Replacements in an antibody Fv designed against a LysR family protein

The target was a regulatory helix-turn-helix protein of the LysR family from unclassified Variovorax, possibly a single domain of it.

Target sequence: MHQMNSMDMNLLAALDALLSTGSVSAAAERMHLSAPAMSHTLARIREALGDSVLVRAGRKLIPTPRAQAMREPLRRLMADALLLM

Starting Fv, numbered sequentially along each chain: VH: EVQLVESGGALVQPGRSLRLSCAASGFTFSNSEMHWVRQAPGKGLEWVSGIARSGTPMGYADSVKGRFTISRDNAKNSLYLQVNSLRAEDTALYYCVKNEEDDNPYSISYEGFDYWGQGTLVTVSS VL: DIVMTQFPLSLPVTPGEPASISCRSSQSVLLLDIINVLDWYLQKPGQSPQLLIYLASNRASGVPDRFSGSGSGTDFTLKISRVEAEDVGVYYCMQGFDRSTFGQGTRLEIK

Here is the predicted structure of the unmutated complex.
Amino acid sequence: MHQMNSMDMNLLAALDALLSTGSVSAAAERMHLSAPAMSHTLARIREALGDSVLVRAGRKLIPTPRAQAMREPLRRLMADALLLM
Amino acid sequence: EVQLVESGGALVQPGRSLRLSCAASGFTFSNSEMHWVRQAPGKGLEWVSGIARSGTPMGYADSVKGRFTISRDNAKNSLYLQVNSLRAEDTALYYCVKNEEDDNPYSISYEGFDYWGQGTLVTVSS
Amino acid sequence: DIVMTQFPLSLPVTPGEPASISCRSSQSVLLLDIINVLDWYLQKPGQSPQLLIYLASNRASGVPDRFSGSGSGTDFTLKISRVEAEDVGVYYCMQGFDRSTFGQGTRLEIK
Repeated sequence: MHQMNSMDMNLLAALDALLSTGSVSAAAERMHLSAPAMSHTLARIREALGDSVLVRAGRKLIPTPRAQAMREPLRRLMADALLLM
Repeated sequence: EVQLVESGGALVQPGRSLRLSCAASGFTFSNSEMHWVRQAPGKGLEWVSGIARSGTPMGYADSVKGRFTISRDNAKNSLYLQVNSLRAEDTALYYCVKNEEDDNPYSISYEGFDYWGQGTLVTVSS
Repeated sequence: DIVMTQFPLSLPVTPGEPASISCRSSQSVLLLDIINVLDWYLQKPGQSPQLLIYLASNRASGVPDRFSGSGSGTDFTLKISRVEAEDVGVYYCMQGFDRSTFGQGTRLEIK
């Protein structure tokens, strides 16, 4: 809620792509971004949310509890946004 | 025991097409990123393309972009590479490779290519 | 594309001696400020490549302790503390940060 003004639809779409593909490279491909651009986009999402979004767990990057909780609401939001367009 | 068995390589004329296949077993195929890497005779390794667990392509090498299409069929434990408009420089041994399995659909695993097949040879010659 | 440059390209080594191979990327391969997506592979004569080191410093399963990786960002090193005859082959670094690219390879030979 507190960071809604710093989030835009492009950041939300990028976050949805990251969480749904399970691959930074695949998300970047879907968004027509380079991997460096996706990394910068994640940094902007982190700042807007005040949350790490993805953290290292041994050999893996996993969603934070907050990012995991956002997954289904975000997917619904993106679906509703497409219906308006 | 992990096995990756490539097939579909052949001797073909320039401009032709082939479909390369990789049959996977001994691991949960749907939990792994899959990739194609090629090696021209006497040359080094070149990454060709990768595909996420979801089936979303992870990109293509500039040398093949627009001509090659990666795909997977998780129900058949199979990886594919459609290779169109073949050129002499596409002559290579094509390896099927996998990344480590990850059973969390929302996590990202960045381990290297832990298993490689033996390769299928594509020769493009007039 | 990210260019990966290895040196040396040819590395003759006396058995039992250490060896060191360097890999430099044209841009940082540090993903999300967390992970150096840099792997090392060995291709022994007549074989498919095999993973040695992933994410700059992690040994793959079954890889002996004499192999170690280090580095961050753009500069990476593979070290073999004591070269054995079975280590002969071509060593490749690979970045997985953006559309994976390999270095040109370092041929390690016993002199």

All structures and outcomes here were computed, with each interface judged from a model and nothing measured.

Trial 1 combined heavy-chain E33K and S109R with light-chain F97S, and was predicted to destabilize the complex greatly. Phe97 had rested against target Ala35 and Pro36, while Glu33 and Ser109 only grazed the target. The variant could not be placed reliably, but arginine at 109 may have been repelled by nearby target Arg59.

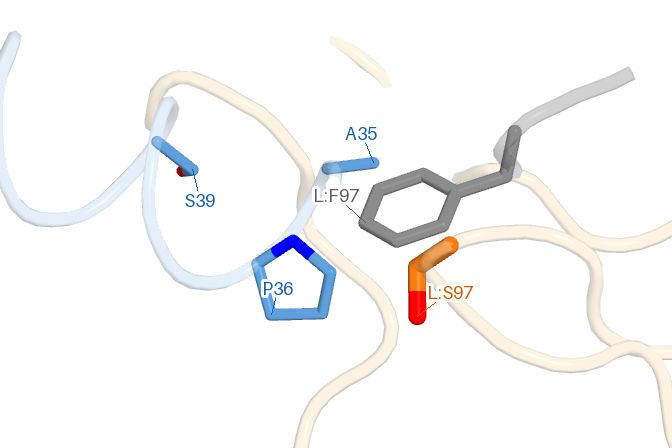
Light-chain F97S by target Ala35, Pro36 and Ser39, with the old side chain gray, the new one orange and target residues blue. Each close-up shows one of several predicted models, with close polar atoms joined by dashes; the text counts only contacts that most of the models share.

In trial 2, heavy-chain M58F, Y106D and E111N were expected to reduce affinity sharply. Met58 had covered target Ser25 and Ala26, Tyr106 had lain along target Pro63, Gln68 and Arg71, and Glu111 had formed a salt bridge with target Arg59. No dependable model emerged to show which change mattered.

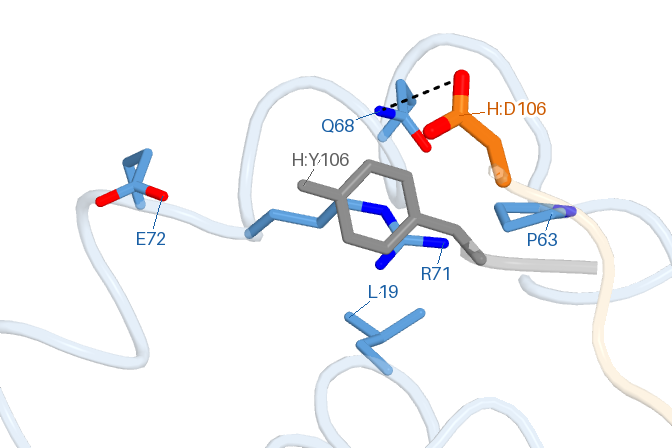
Heavy-chain Y106D by target Pro63, Gln68 and Arg71.

Heavy-chain S54Y and light-chain I34V, in trial 3, were predicted to be harmful. Ser54 had sat against target Thr21, and Ile34 against target Arg56 and Leu61. Tyrosine might have crowded the first site, or valine underfilled the second, but the variant's position was uncertain.

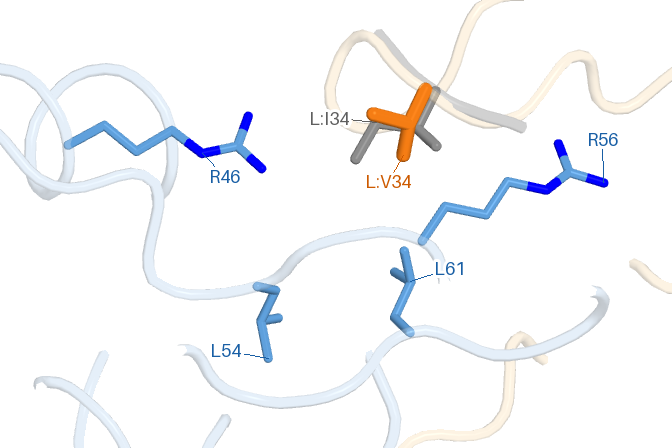
Light-chain I34V by target Arg56 and Leu61.

Trial 4 made heavy-chain P57I and I108F, which were predicted to be very harmful. Pro57 had been peripheral, but Ile108, in CDR-H3, had touched target Gly22 and Ser23 and made a backbone hydrogen bond with target Leu61. A ring may not have fitted there, though no trustworthy pose was found.

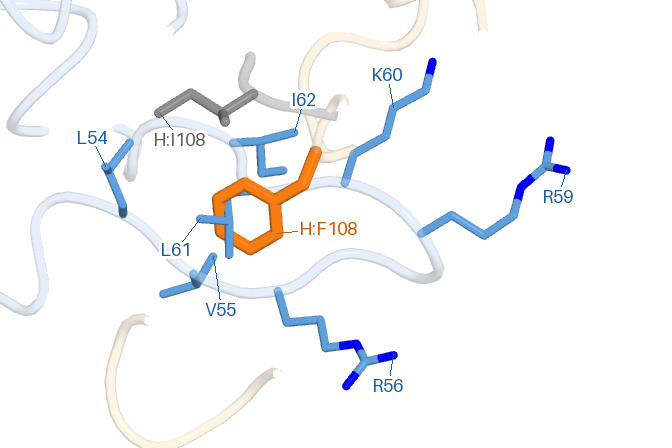
Heavy-chain I108F, laid onto the parent's pose, by target Leu54, Lys60 and Leu61.

Light-chain L31I and I35T were predicted to destabilize the complex in trial 5. These CDR-L1 residues had met target Val24 and Leu61, respectively. Changing one's branching and making the other polar could have spoiled this nonpolar fit, but again the placement was unreliable.

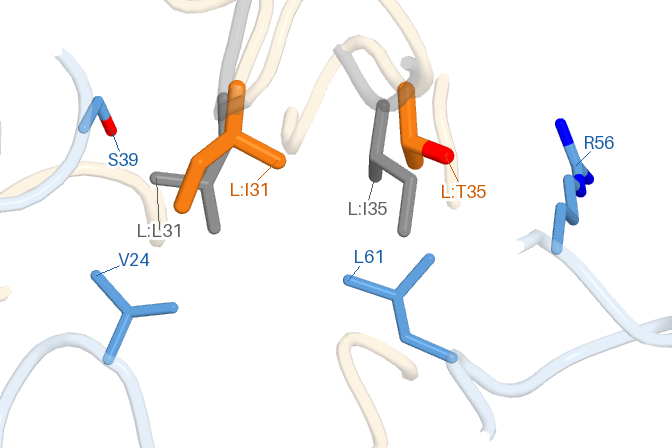
Light-chain L31I and I35T by target Val24 and Leu61.

Trial 6 paired heavy-chain E111N with light-chain L32F, and was expected to enhance affinity. Leu32 had reached target Ser39 and Leu42. Phe32 also reached target Val24, Leu54 and Leu61, and its backbone hydrogen-bonded to target Ser39 and Arg46. Filling this hydrophobic pocket probably outweighed the loss of Glu111's salt bridge to target Arg59, although neither replacement was tested alone. This variant became the parent.

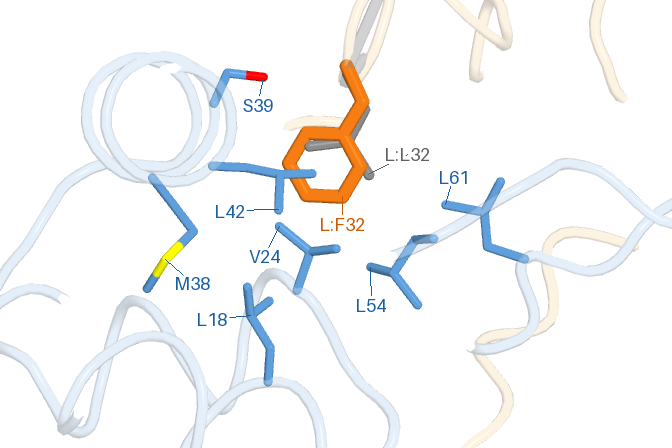
Light-chain L32F among target Val24, Leu42, Leu54 and Leu61.

In trial 7, heavy-chain E33D, D102N and Y110I were predicted to stabilize the complex. Tyr110 had only brushed the target in the parent, whereas Ile110 settled against target Arg59 and Leu61 and made a backbone hydrogen bond with Arg59. Asn102 still touched target Lys60 but lacked the former salt bridge, and Asp33 stayed marginal. Heavy-chain Asn111 gained a hydrogen bond to target Ser25, suggesting a better-seated loop. All three replacements were carried forward.

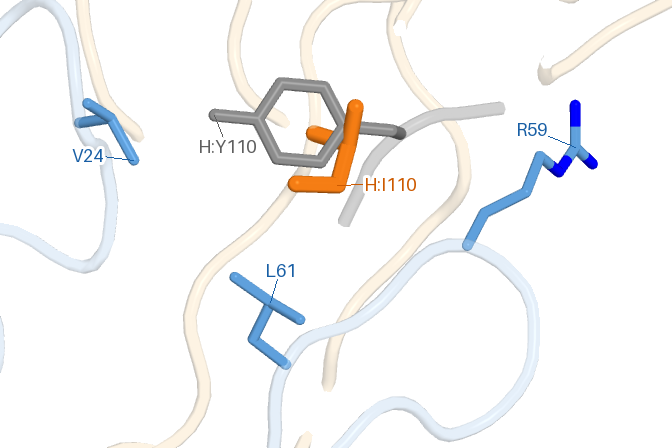
Heavy-chain Y110I by target Val24, Arg59 and Leu61.

Trial 8, heavy-chain T56Q and S109W, was expected to reduce affinity. Gln56 extended to target Arg30, and Trp109 added target Arg59 and Lys60 while keeping its backbone bond to target Gly22. However, heavy-chain Ser54 lost target Thr21 and Asn111 lost its hydrogen bond, so the added bulk may have displaced useful contacts.

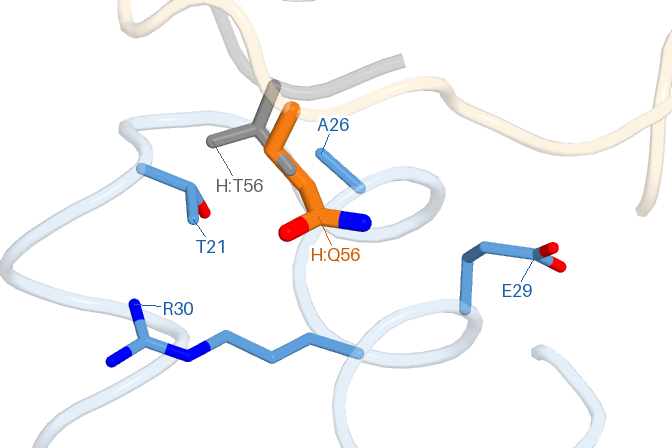
Heavy-chain T56Q by target Thr21, Ala26 and Arg30.

Heavy-chain G59D with light-chain D98Q, trial 9, was predicted to be strongly harmful. Asp59 put a negative charge near target Glu29, which glycine had merely skimmed, and Gln98 loosened the contact with target Ala35. Heavy-chain Ser54 and Thr56 also lost their contacts, perhaps because repulsion pushed CDR-H2 away.

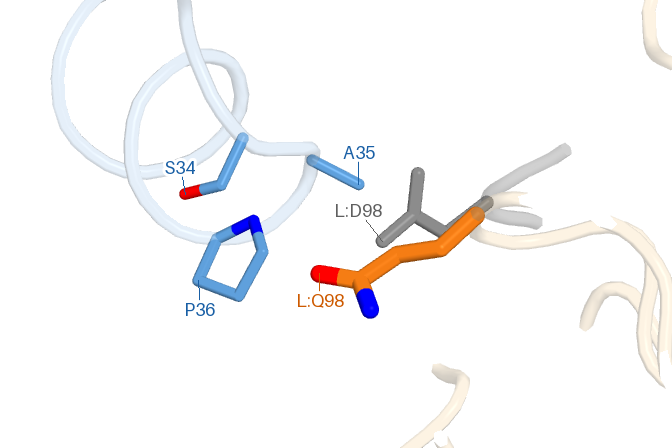
Light-chain D98Q by target Ser34, Ala35 and Pro36.

In trial 10, heavy-chain S54T and S109T were predicted to destabilize the complex. Thr54 no longer held target Thr21, and Thr109 lacked the backbone bond to target Gly22. Heavy-chain Pro57 and Asn102 gained contacts while Thr56 and Met58 lost some, suggesting that even added methyl groups could shift these loops.

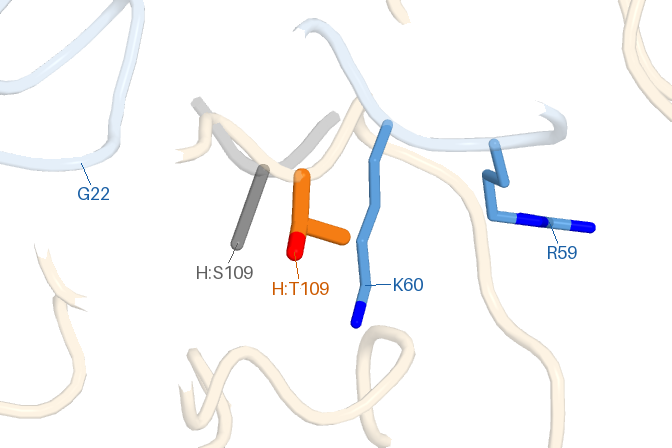
Heavy-chain S109T by target Gly22, Arg59 and Lys60.

Trial 11 brought together heavy-chain Y106H and I108F and light-chain F32Y, with a large predicted loss of affinity. Tyr106 had hydrogen-bonded to target Arg71, and Ile108 and Phe32 had both lain against target Leu54. Extra bulk or a buried hydroxyl might have disturbed this nonpolar region, but the model was too uncertain to tell.

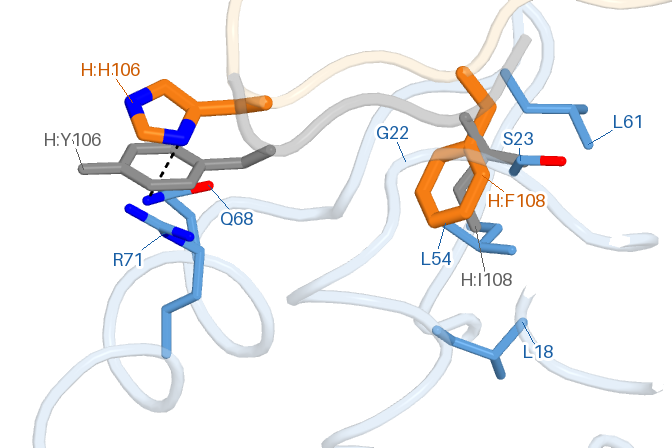
Heavy-chain I108F and Y106H by target Leu18, Leu54, Gln68 and Arg71.

Light-chain L31P, Y54M and L55F, in trial 12, were predicted to destabilize the complex severely. The antibody adopted a different pose, with position 31 moving from target Val24 to Ile62 and Pro63. Positions 54 and 55 both left target Arg59, the latter for Ala57 and Gly58. Proline may have reshaped CDR-L1, though any of the three could have caused the move.

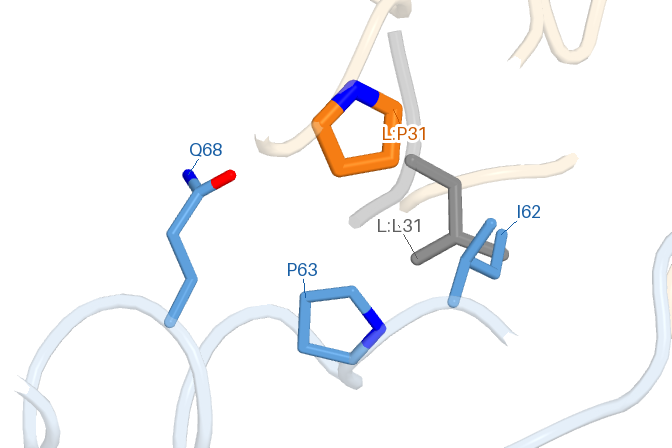
Light-chain L31P, with the parent laid onto the new pose, by target Ile62, Pro63 and Gln68.

Trial 13 introduced heavy-chain N102W and light-chain F97P, and was expected to reduce affinity. Trp102 touched only target Lys60, as asparagine had, while Pro97 gave up most of the contact with target Ala35 and Pro36. Heavy-chain Glu100 also lay less closely against target Arg59. The larger ring apparently offered nothing in compensation.

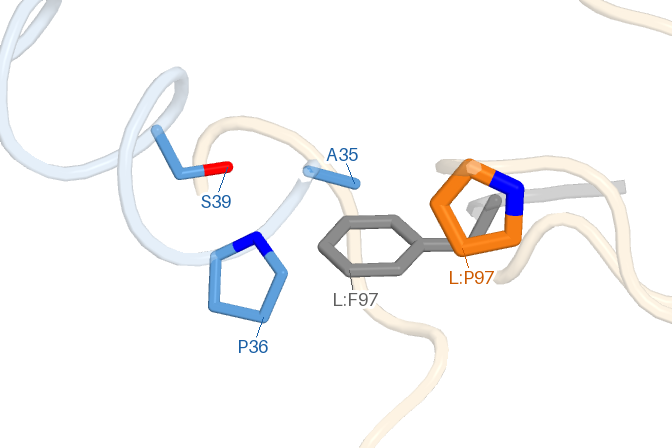
Light-chain F97P by target Ala35, Pro36 and Ser39.

For trial 14, heavy-chain S107I and S109G, the prediction was strong destabilization. Ile107 added target Lys60 to the existing contact with target Ile62, and Gly109 kept the backbone bond to target Gly22. The contacts did not explain this result, although glycine may have made the loop too flexible.

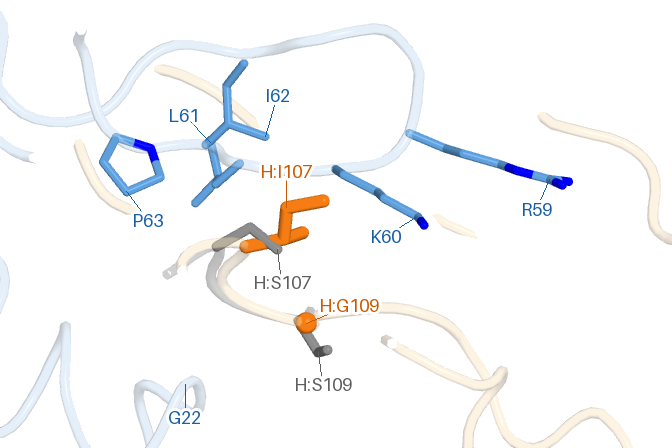
Heavy-chain S107I and S109G by target Gly22, Lys60 and Ile62.

Trial 15 combined heavy-chain S107Y and I108L with light-chain Y54Q, and was expected to reduce affinity greatly. Tyr107 added target Lys60, Leu108 lost target Ser23, and Gln54 exchanged ring contact with target Arg59 for a hydrogen bond. Heavy-chain Asn111 and light-chain Phe32 lost their bonds to target Ser25 and Ser39, respectively, suggesting a disturbance that spread across both chains.

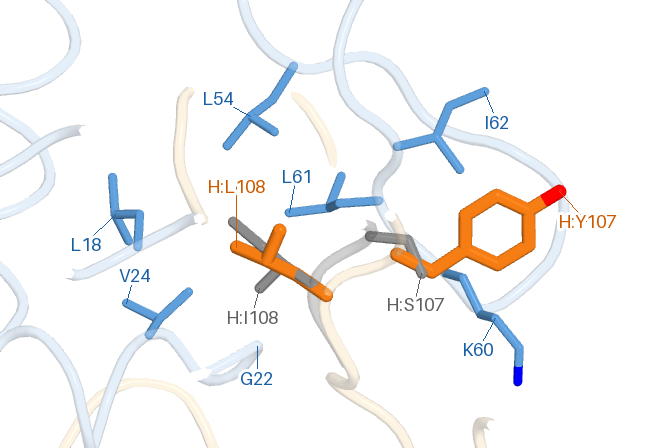
Heavy-chain I108L and S107Y by target Leu18, Leu54, Lys60 and Ile62.

Heavy-chain E100Y and I108W were predicted to be very harmful in trial 16. Tyr100 hydrogen-bonded to the backbone of target Arg59 but could not replace glutamate's salt bridge. Trp108 touched more of the target and bonded to its Leu18 backbone, yet the same two serine hydrogen bonds disappeared as in trial 15. The indole may have wedged the surfaces apart.

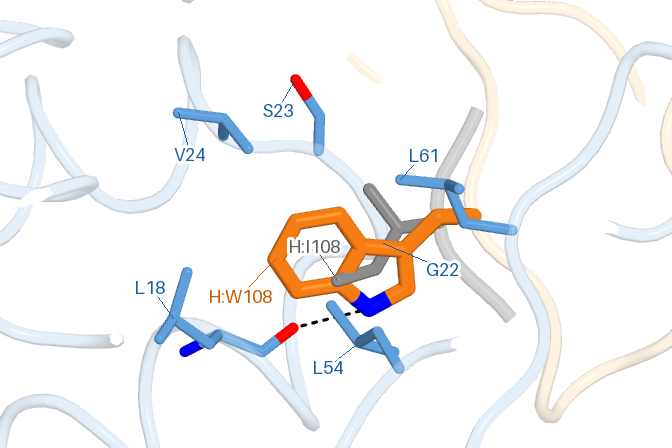
Heavy-chain I108W among target Leu18, Val24, Leu54 and Leu61.

In trial 17, heavy-chain I110D and light-chain Y54I were predicted to destabilize the complex markedly. Ile54 still touched target Arg59, but Asp110 lost both the backbone bond to that arginine and the contact with target Leu61. Heavy-chain Ser54, Glu100 and Asn111 lost contacts too. Despite the nearby positive charge, position 110 seemed to suit a nonpolar side chain.

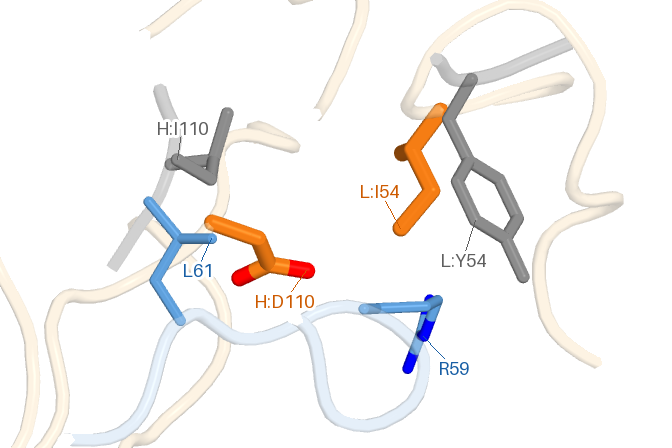
Heavy-chain I110D and light-chain Y54I by target Arg59 and Leu61.

Trial 18 paired heavy-chain Y106M with light-chain F97T, and was predicted to be helpful. Met106 stayed against target Gln68 and Arg71 but gave up target Pro63 and the hydrogen bond, while Thr97 made only faint contacts. The gains came elsewhere: backbone hydrogen bonds from heavy-chain Glu101 to target Lys60 and from light-chain Asp98 to target Ser25. Light-chain Ile34 gained target Val55 as Ile35 lost target Leu61. Removing two rings perhaps let the loops settle, and both replacements were kept.

This variant was the best overall, with a confidently modelled interface and a large predicted improvement over the start. It carried heavy-chain E33D, D102N, Y106M, Y110I and E111N, and light-chain L32F and F97T.

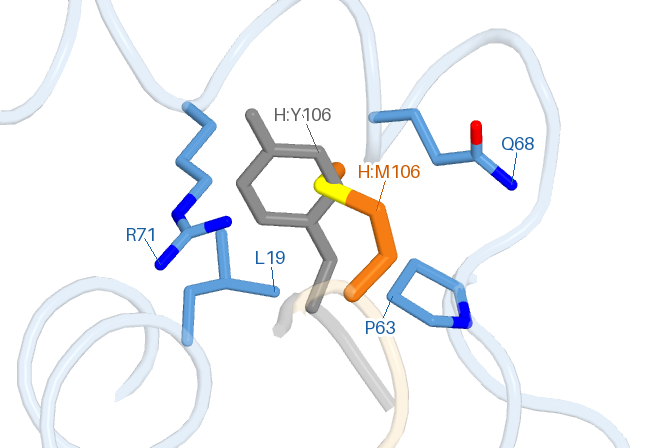
Heavy-chain Y106M by target Pro63, Gln68 and Arg71.

Final sequence: VH: EVQLVESGGALVQPGRSLRLSCAASGFTFSNSDMHWVRQAPGKGLEWVSGIARSGTPMGYADSVKGRFTISRDNAKNSLYLQVNSLRAEDTALYYCVKNEENDNPMSISINGFDYWGQGTLVTVSS VL: DIVMTQFPLSLPVTPGEPASISCRSSQSVLLFDIINVLDWYLQKPGQSPQLLIYLASNRASGVPDRFSGSGSGTDFTLKISRVEAEDVGVYYCMQGTDRSTFGQGTRLEIK

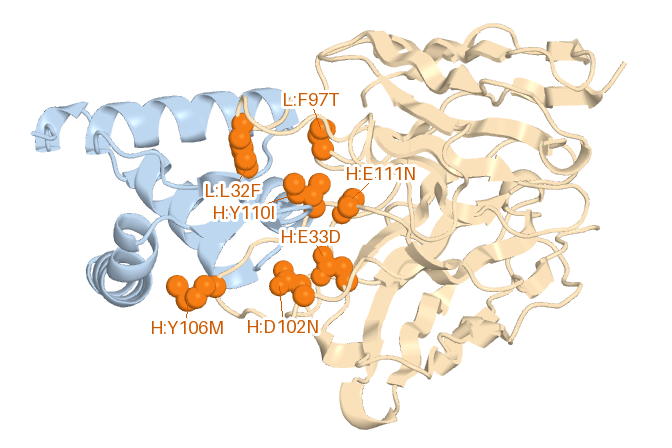
The final complex, with the target pale blue, the antibody pale orange and side chains differing from the start as orange spheres.

The predictions favored a snug nonpolar fit against target Leu18, Val24, Leu42, Leu54 and Leu61, supplied by phenylalanine at light-chain 32 and isoleucines at heavy-chain 108 and 110. Around it, they favored small serines at heavy-chain 54, 107 and 109, with the CDR-H3 backbone bonded to target Gly22, Val24 and Leu61, and heavy-chain Asn111 bonded to target Ser25. Target Arg59 and Lys60 were met by the acidic heavy-chain Glu100, with light-chain Tyr54 against the arginine. Acids at heavy-chain 102 and 111 appeared dispensable, as did rings at heavy-chain 106 and light-chain 97.

The models disfavored variants that altered heavy-chain Ile108, enlarged those serines, charged heavy-chain 110 or placed an acid near target Glu29. Because replacements always came in groups, these preferences remained inferences, but extra contacts at one position repeatedly failed to pay when established contacts elsewhere were lost.